Side-chain swaps in a minibinder against a response regulator receiver domain

The target is a response regulator receiver domain-containing protein from Pseudomonadota, possibly just one domain of it.

Target sequence: MIHPVYLVDDDEAVCKALALLLSTVGITATGFGDPQAFLAEVPKLSPGCLILDIRMPAISGLKLQERLTAQGIDWPTIVISGHGDIEACRRAFRNGAVDFLSKPVDEQDLIDAIQRGQEVLARTLDRRPNRRKRWRCSPR

Starting minibinder, 86 residues: MSRSFRMRISLYFRELGGEPVEIQIAIPVEDEDDPDAIYHVEARIRPIGGEARRRRTLYEELPDARSLEEAERAAERYLRRILRRQ

In silico complex, binder last:
Amino acid sequence: MIHPVYLVDDDEAVCKALALLLSTVGITATGFGDPQAFLAEVPKLSPGCLILDIRMPAISGLKLQERLTAQGIDWPTIVISGHGDIEACRRAFRNGAVDFLSKPVDEQDLIDAIQRGQEVLARTLDRRPNRRKRWRCSPR
Amino acid sequence: MSRSFRMRISLYFRELGGEPVEIQIAIPVEDEDDPDAIYHVEARIRPIGGEARRRRTLYEELPDARSLEEAERAAERYLRRILRRQ
């Protein structure tokens, strides 16, 4: 089972390009060009794998991670950044990122990162008590 | 000062003291040929499915390494150490 994928990047062209790339491998991703709109929507969204751009004018991806953590959102997160962001990479890991990719994003690296995020999410959701587990998780 | 970089993250799902956890070890990887590069190896242990009893995520910085191979060996030693504590 593939859980939702959410893209947060103020560059609408990047959101569209990444969503198109992912669709070619059967992954449907929902893009948000406004991180504040994403934050407002989160309470209504199903748990999913999150892809965040670090550099956004209204709020950085690192700050967005912090706000999500403060809301108790522990969704697996992939952070995307431009060059020269080694300290941001370490901070993203400390904030809970499961991967950190540099732009331009390599297609296979992104797919691999999402697969890791999907595994983390599946394991996390399988262990939750009191959730209505009507969805069939992959047996094995 | 243009660098291409990524984090190499090793991901493990284990039980520590009977509790399910996600273990991640991150090694920043630079594409620059720098024989003096320092690799800052970090580890994260995150409780999984601890909804009824919230447990904190633990962070640990491992000793700095001078090569990717050394960093990977440090990561392996760390993993063996924490798994032995079961």
């Amino acid at each position: 089972m593939i859980h939702p994928v959410y893209l947060v990047d103020d560059d609408e062209a990047v959101c569209k390009a990444l969503a198109l790339l992912l669709s070619t491998v059967g992954i449907t991703a929902t893009g948000f060009g406004d991180p504040q709109a994403f934050l407002a929507e989160v309470p209504k969204l199903s748990p999913g794998c999150l892809i965040l751009d670090i550099r956004m004018p209204a709020i950085s991806g690192l700050k967005l991670q912090e706000r999500l953590t403060a809301q108790g959102i522990d969704w697996p997160t992939i952070v995307i950044s431009g060059h020269g962001d080694i300290e941001a990479c370490r901070r993203a890991f400390r904030n809970g990122a499961v991967d950190f990719l540099s732009k331009p994003v390599d297609e296979q690296d992104l797919i691999d990162a999402i697969q890791r995020g999907q595994e983390v999410l599946a394991r996390t959701l399988d262990r939750r008590p009191n959730r209505r587990k009507r969805w069939r998780c992959s047996p094995r | 000062m243009s660098r291409s970089f990524r984090m190499r993250i090793s991901l493990y799902f284990r039980e520590l003291g009977g509790e399910p956890v996600e273990i991640q070890i991150a090694i920043p990887v630079e594409d620059e040929d720098d024989p003096d590069a320092i690799y800052h190896v970090e580890a994260r242990i995150r409780p999984i499915g601890g909804e009824a009893r919230r447990r904190r995520t633990l962070y640990e910085e491992l000793p700095d390494a001078r090569s990717l191979e050394e960093a990977e060996r440090a990561a392996e030693r760390y993993l063996r150490r924490i798994l032995r504590r079961q």

The site spans a target helix carrying Ile86, Cys89, Arg90, Phe93 and Arg94, the stretch from Gly96 to Phe100, Asp74 in a loop, and the region from Val120 to Arg127. The binder faces it with four strands and their loops. All structures and outcomes here are computed, and none has been confirmed by experiment. Each trial applies swaps to the working design, the best binder so far.

1. Problem: What follows from F5W/L11I, in a loop and strand 1? Solution: Predicted affinity is about the same, so neither swap is kept. Binder Trp5 loses the phenylalanine's packing on target Asp85 and Phe100 and its backbone hydrogen bond to Ser102, while binder Ile11 adds target Val98. Gains and losses may cancel.

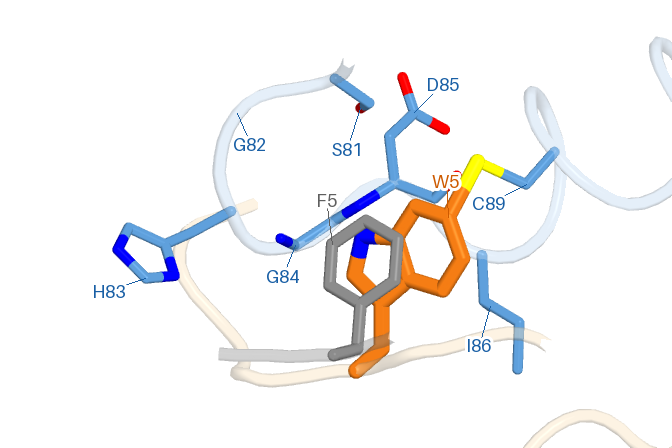
F5W near target Gly84, Ile86 and Cys89, with the old side chain gray, the new one orange and target residues blue. These views use one predicted model apiece and draw its polar contacts as dashes; a bond that most other predictions lack is treated as absent in the text.

2. Problem: How does S10N/L11V/E42L, on strands 1 and 3, fare? Solution: It is predicted to bind better and becomes the working design. Binder Glu42 formed salt bridges with target Arg90 and Arg94; Leu42 instead lies against Arg90 and retains Phe93. Leucine plausibly suits the aromatic ring and arginine's hydrocarbon stem, though its effect is not isolated and the pose shifts. Binder Asn10 makes no lasting contact, and Val11 only grazes target Val120.

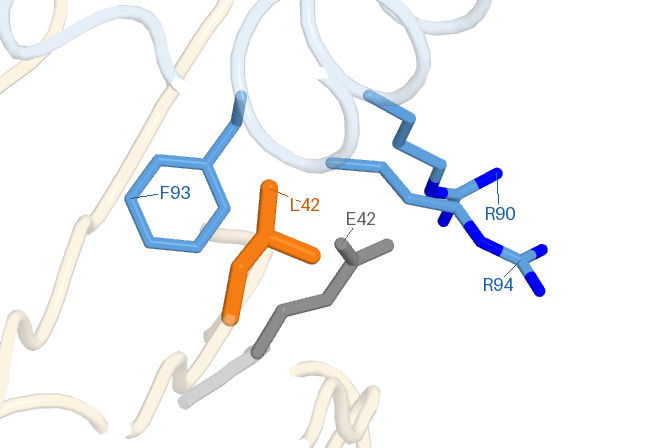
E42L beside target Arg90, Phe93 and Arg94.

3. Problem: What does P20D/A43L do on strands 2 and 3? Solution: Predicted affinity hardly moves, and the working design stands. Before and after, binder position 20 only brushes target Arg127, and position 43 target Phe93, so little seems to be at stake in this pose.

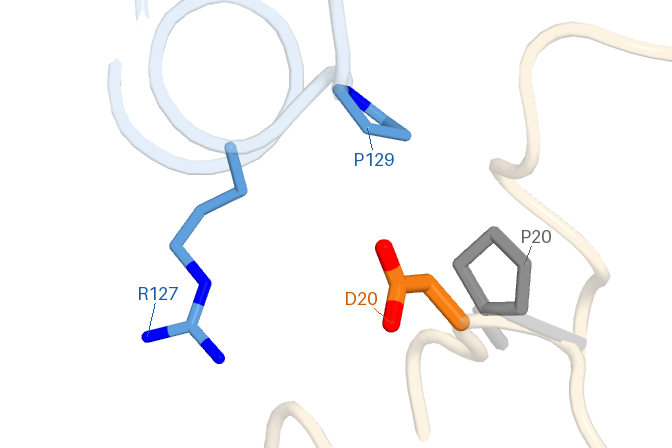
P20D near target Arg127 and Pro129, with the old binder overlaid on the new pose.

4. Problem: What comes of P20E/L42M/I48T, in two strands and a loop? Solution: The variant is predicted to bind about as well and is set aside. Binder Glu20 gains a salt bridge to target Arg127, and Met42 covers target Arg90 and Phe93 as leucine did. Binder positions 46 and 48 both lose target Thr124, perhaps offsetting the new charge pair.

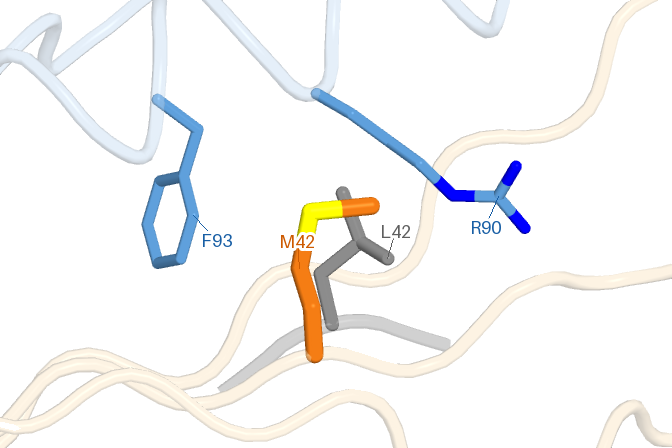
L42M beside target Arg90 and Phe93.

5. Problem: How does the complex respond to A26M/R46K/Y59F, across strands 2 to 4? Solution: The swaps are predicted to destabilize it and are dropped. Binder Lys46 keeps the salt bridge to target Asp74 but lacks arginine's hydrogen bond to Thr124. Binder Met26 and Phe59 retain their partners, making that bond a possible, unproven cause.

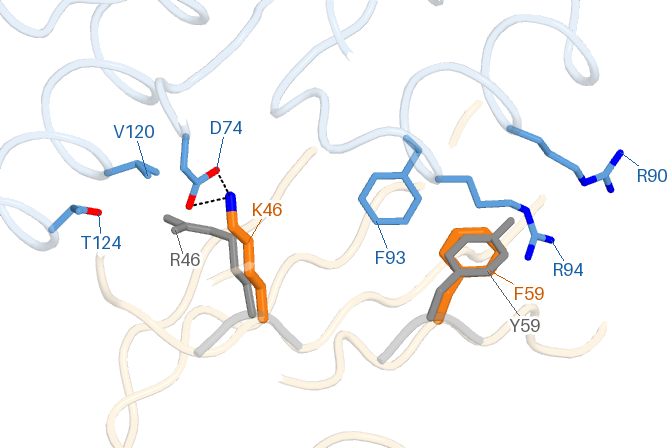
Y59F and R46K among target Asp74, Phe93, Arg94 and Thr124.

6. Problem: What happens with R3L/M7V/E61I, in a loop and strands 1 and 4? Solution: Predicted affinity is far lower, with no reliable pose, and the working design stays. Binder Arg3 had no stable contact, but Met7 lay against target Cys89, Asp99 and Phe100, and Glu61 paired with target Arg90. Valine's shorter reach or the lost charge pair could be responsible.

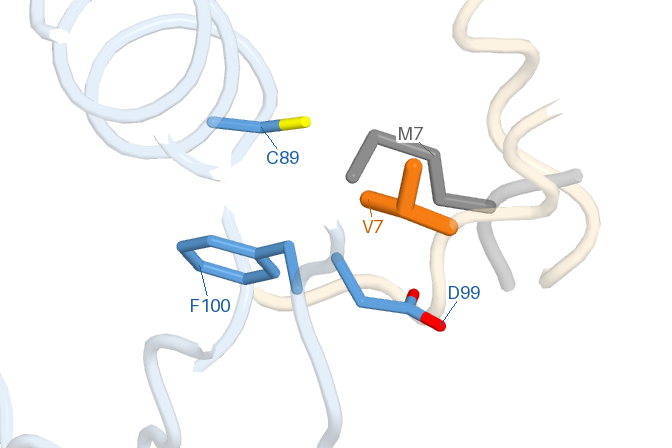
M7V overlaid on the earlier pose, near target Cys89, Asp99 and Phe100.

7. Problem: Where does R3F/V11A, in a loop and strand 1, lead? Solution: Predicted affinity is essentially level, so nothing carries forward. Neither side chain at binder position 3 steadily engages the target, and Ala11 gives up only a glancing contact with target Val120. Binder Phe13 also leaves Val120, apparently at little cost.

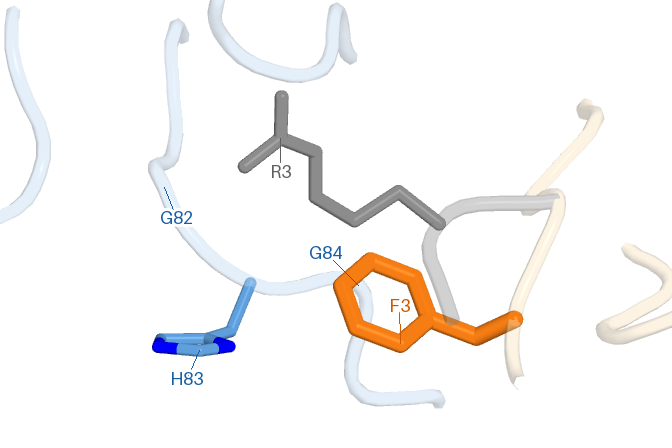
R3F near target Gly82, His83 and Gly84, with the old binder overlaid on the new pose.

8. Problem: How does F13L/E61L, on strands 1 and 4, compare? Solution: It is predicted to bind far worse and is discarded. Binder Phe13 rested on target Val120 and Arg123, whereas the smaller leucine scarcely reaches Arg123. Binder Leu61 still meets target Arg90 but cannot form glutamate's salt bridge. Either loss may matter.

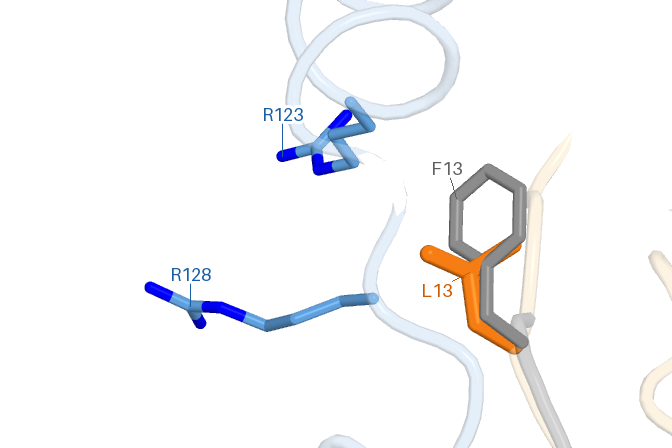
F13L near target Arg123 and Arg128, with the old binder overlaid on the new pose.

9. Problem: What is the effect of I9V/Q24R, on strands 1 and 2? Solution: The pair is predicted to stabilize the complex and enters the working design. Binder Val9 keeps target Val98 but releases Asp99. Binder Arg24 stays on target Phe93, leaves Val98 and hydrogen-bonds to the Gly96 backbone, a reach that suits a long donor. The pose also shifts: binder Arg6 gains a salt bridge to target Asp99, while binder Arg44 loses bonds to the target backbone. No single change can claim the credit.

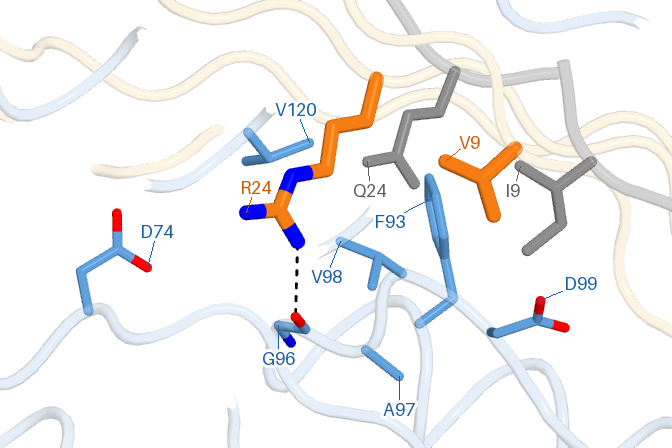
Q24R and I9V among target Phe93, Gly96, Val98 and Asp99.

10. Problem: What does A26G/H40L bring to strands 2 and 3? Solution: Predicted affinity is little changed, and the swaps are left behind. Lacking a side chain, binder Gly26 nearly loses target Phe93. Binder Leu40 picks up that ring and Arg90, replacing histidine's Ile86 contact and Arg90 hydrogen bond, possibly an even trade.

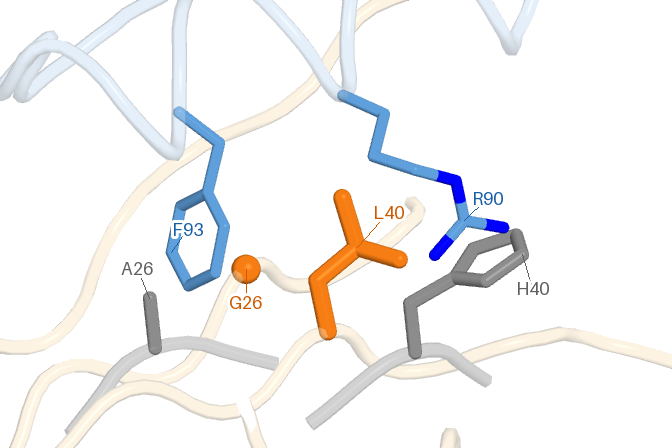
H40L and A26G near target Arg90 and Phe93, with the old binder overlaid on the new pose.

11. Problem: How does R46F/Y59W, on strands 3 and 4, turn out? Solution: Predicted affinity is much lower, no dependable pose emerges, and the working design holds. Phenylalanine cannot reproduce binder Arg46's salt bridge to target Asp74, and tryptophan may be too bulky where binder Tyr59 met target Phe93 and Arg94.

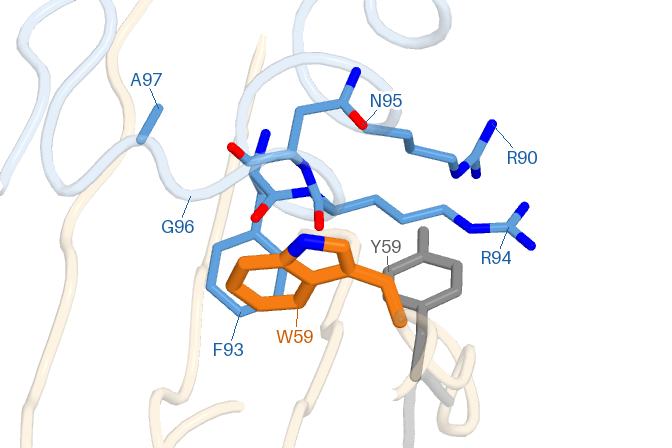
Y59W overlaid on the earlier pose, near target Arg90, Phe93 and Arg94.

12. Problem: What results from M7H/Y12S/L42V, on strands 1 and 3? Solution: Predicted to bind far worse, the variant has no trustworthy pose and is dropped. Polar histidine may fit poorly where binder Met7 touched target Cys89, Phe93 and Phe100, and Val42 may fall short of target Arg90 and Phe93. Binder Tyr12 had no regular target partner, though it might support the fold.

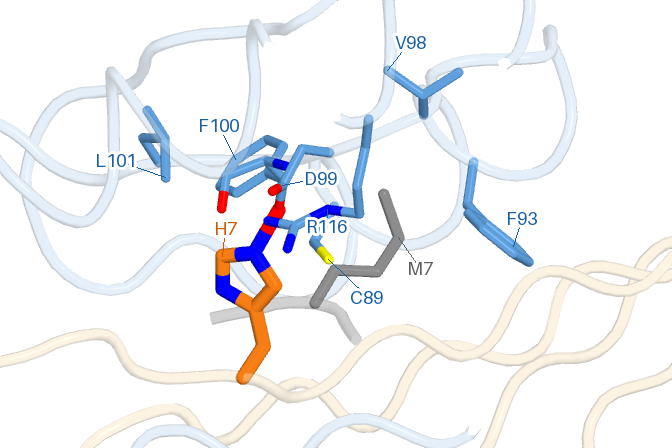
M7H among target Cys89, Phe93, Val98 and Phe100.

13. Problem: What happens when strand 2 receives P20D/P28V? Solution: Predicted affinity is higher, and both swaps join the working design. Binder Asp20 trades proline's contact with target Pro129 for a salt bridge to Arg127, while Val28 preserves packing on target Ile86 and Cys89. The bridge may help, but trials 3 and 4 placed acids here without net gain, so the altered background or Val28 may matter too.

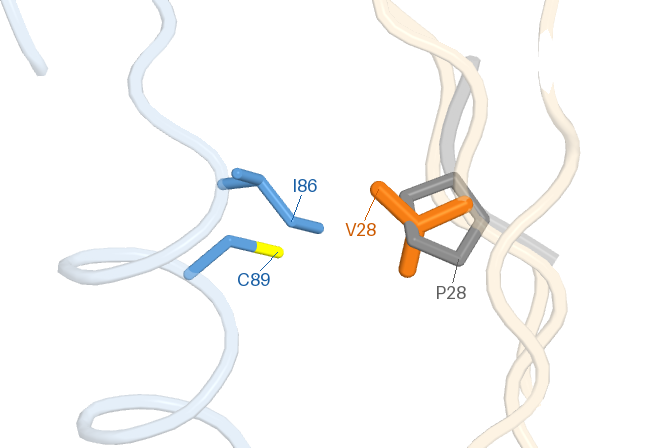
P28V beside target Ile86 and Cys89.

14. Problem: How does F13E/R44S, on strands 1 and 3, perform? Solution: It is predicted to bind worse and is not adopted. Binder Glu13 forms a salt bridge with target Arg127 but abandons Arg123 and Thr124. Short Ser44 retains target Phe93 while losing arginine's Asp74 salt bridge and Arg94 contacts. The new charge pair apparently cannot cover these losses.

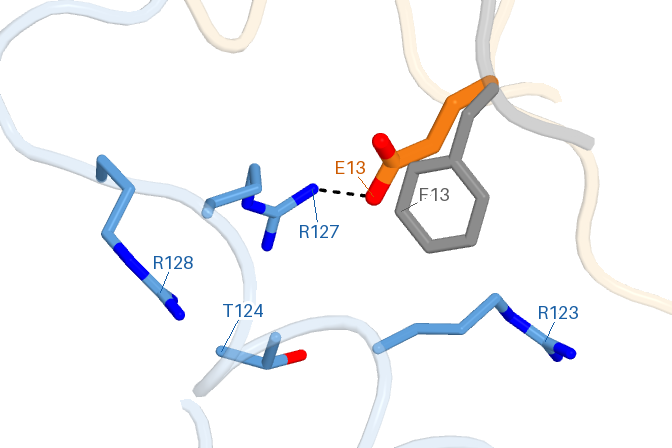
F13E near target Arg123, Thr124 and Arg127.

15. Problem: What follows from V9L/A26K, on strands 1 and 2? Solution: The swaps are predicted to destabilize the complex greatly, and neither stays. Binder Leu9 loses target Phe93, while Lys26 keeps that ring and bonds to the Val98 backbone. The pose shifts, and binder Met7 loses target Ala97 and Val98, suggesting that the larger side chains crowd this patch.

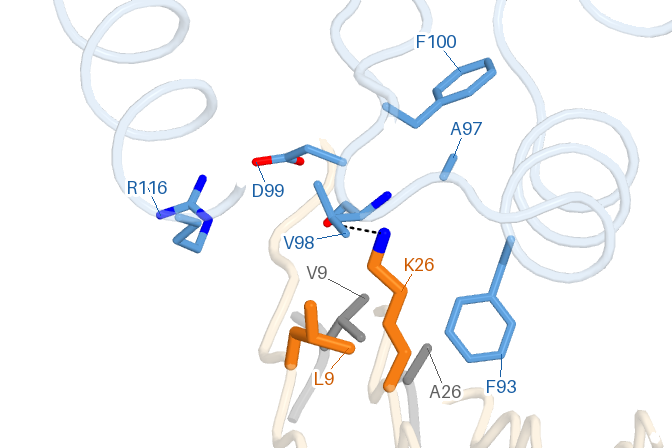
V9L and A26K among target Phe93, Ala97 and Val98.

16. Problem: What does R6M/A43L/R44F do on strands 1 and 3? Solution: Predicted affinity is far lower, leaving the working design unchanged. Binder positions 6 and 43 have marginal contacts at most. Phe44 still lies against target Phe93 and Arg94 but cannot make arginine's Asp74 salt bridge or Arg94 backbone hydrogen bond, which seems the likeliest cost.

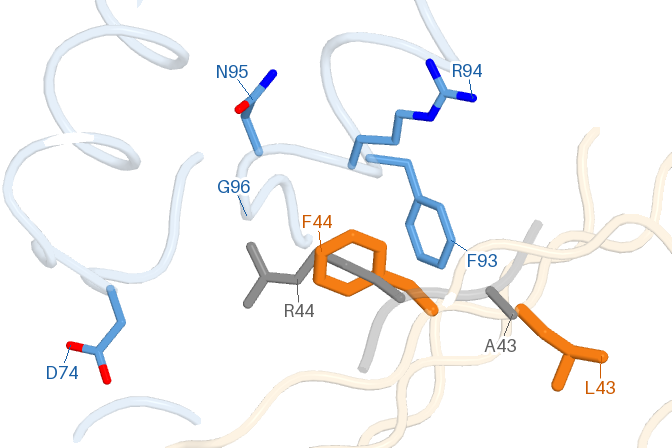
R44F and A43L near target Asp74, Phe93 and Arg94.

17. Problem: How does F13L/Y59P, on strands 1 and 4, fare? Solution: This variant is predicted to bind much worse and is rejected. Binder Leu13 keeps target Arg123 but loses Thr124. Pro59 still meets target Phe93 and Arg94, yet proline lacks a backbone hydrogen-bond donor and may distort the strand. In the shifted pose, binder Arg44 also loses its salt bridge to target Asp74.

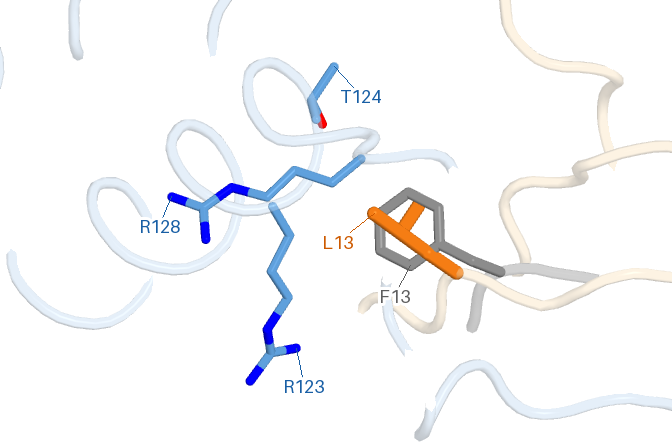
F13L near target Arg123, Thr124 and Arg128.

The best design overall comes from trial 13. It carries I9V/S10N/L11V/P20D/Q24R/P28V/E42L, has a confidently modelled interface and is predicted to bind far better than the start.

Final sequence: MSRSFRMRVNVYFRELGGEDVEIRIAIVVEDEDDPDAIYHVLARIRPIGGEARRRRTLYEELPDARSLEEAERAAERYLRRILRRQ

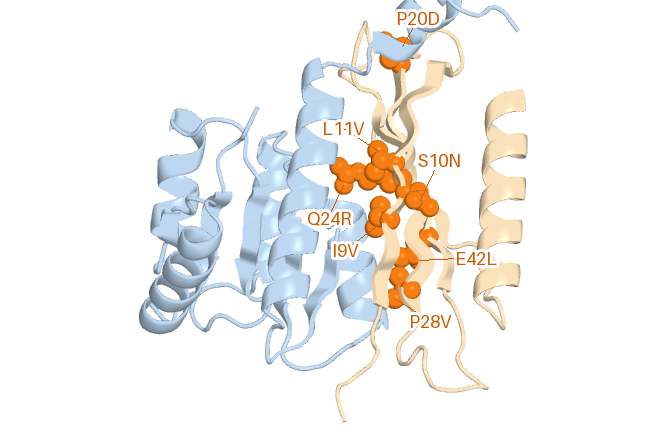
The whole final complex, with the target pale blue, the binder pale orange and side chains that differ from the start as orange spheres.

The predictions favor a closely fitted nonpolar center with polar partners around it, although every trial combines swaps, so individual preferences are inferences. Binder Phe5, Met7 and Val28 cover the patch around target Cys89. Target Phe93 is surrounded by compact binder Val9 and Ala26, along with Leu42 and Tyr59. Farther out, aromatic binder Phe13 lies against target Arg123 and Thr124.

Around that center, the predictions favor binder arginines at 44 and 46 for target Asp74, another at 24 for the Gly96 backbone, and acids at 61 and perhaps 20 for target Arg90 and Arg127, respectively. They disfavor variants that replace binder Met7 or Phe13, enlarge positions 9 and 26 together, put proline in strand 4, or remove the charge at 44, 46 or 61.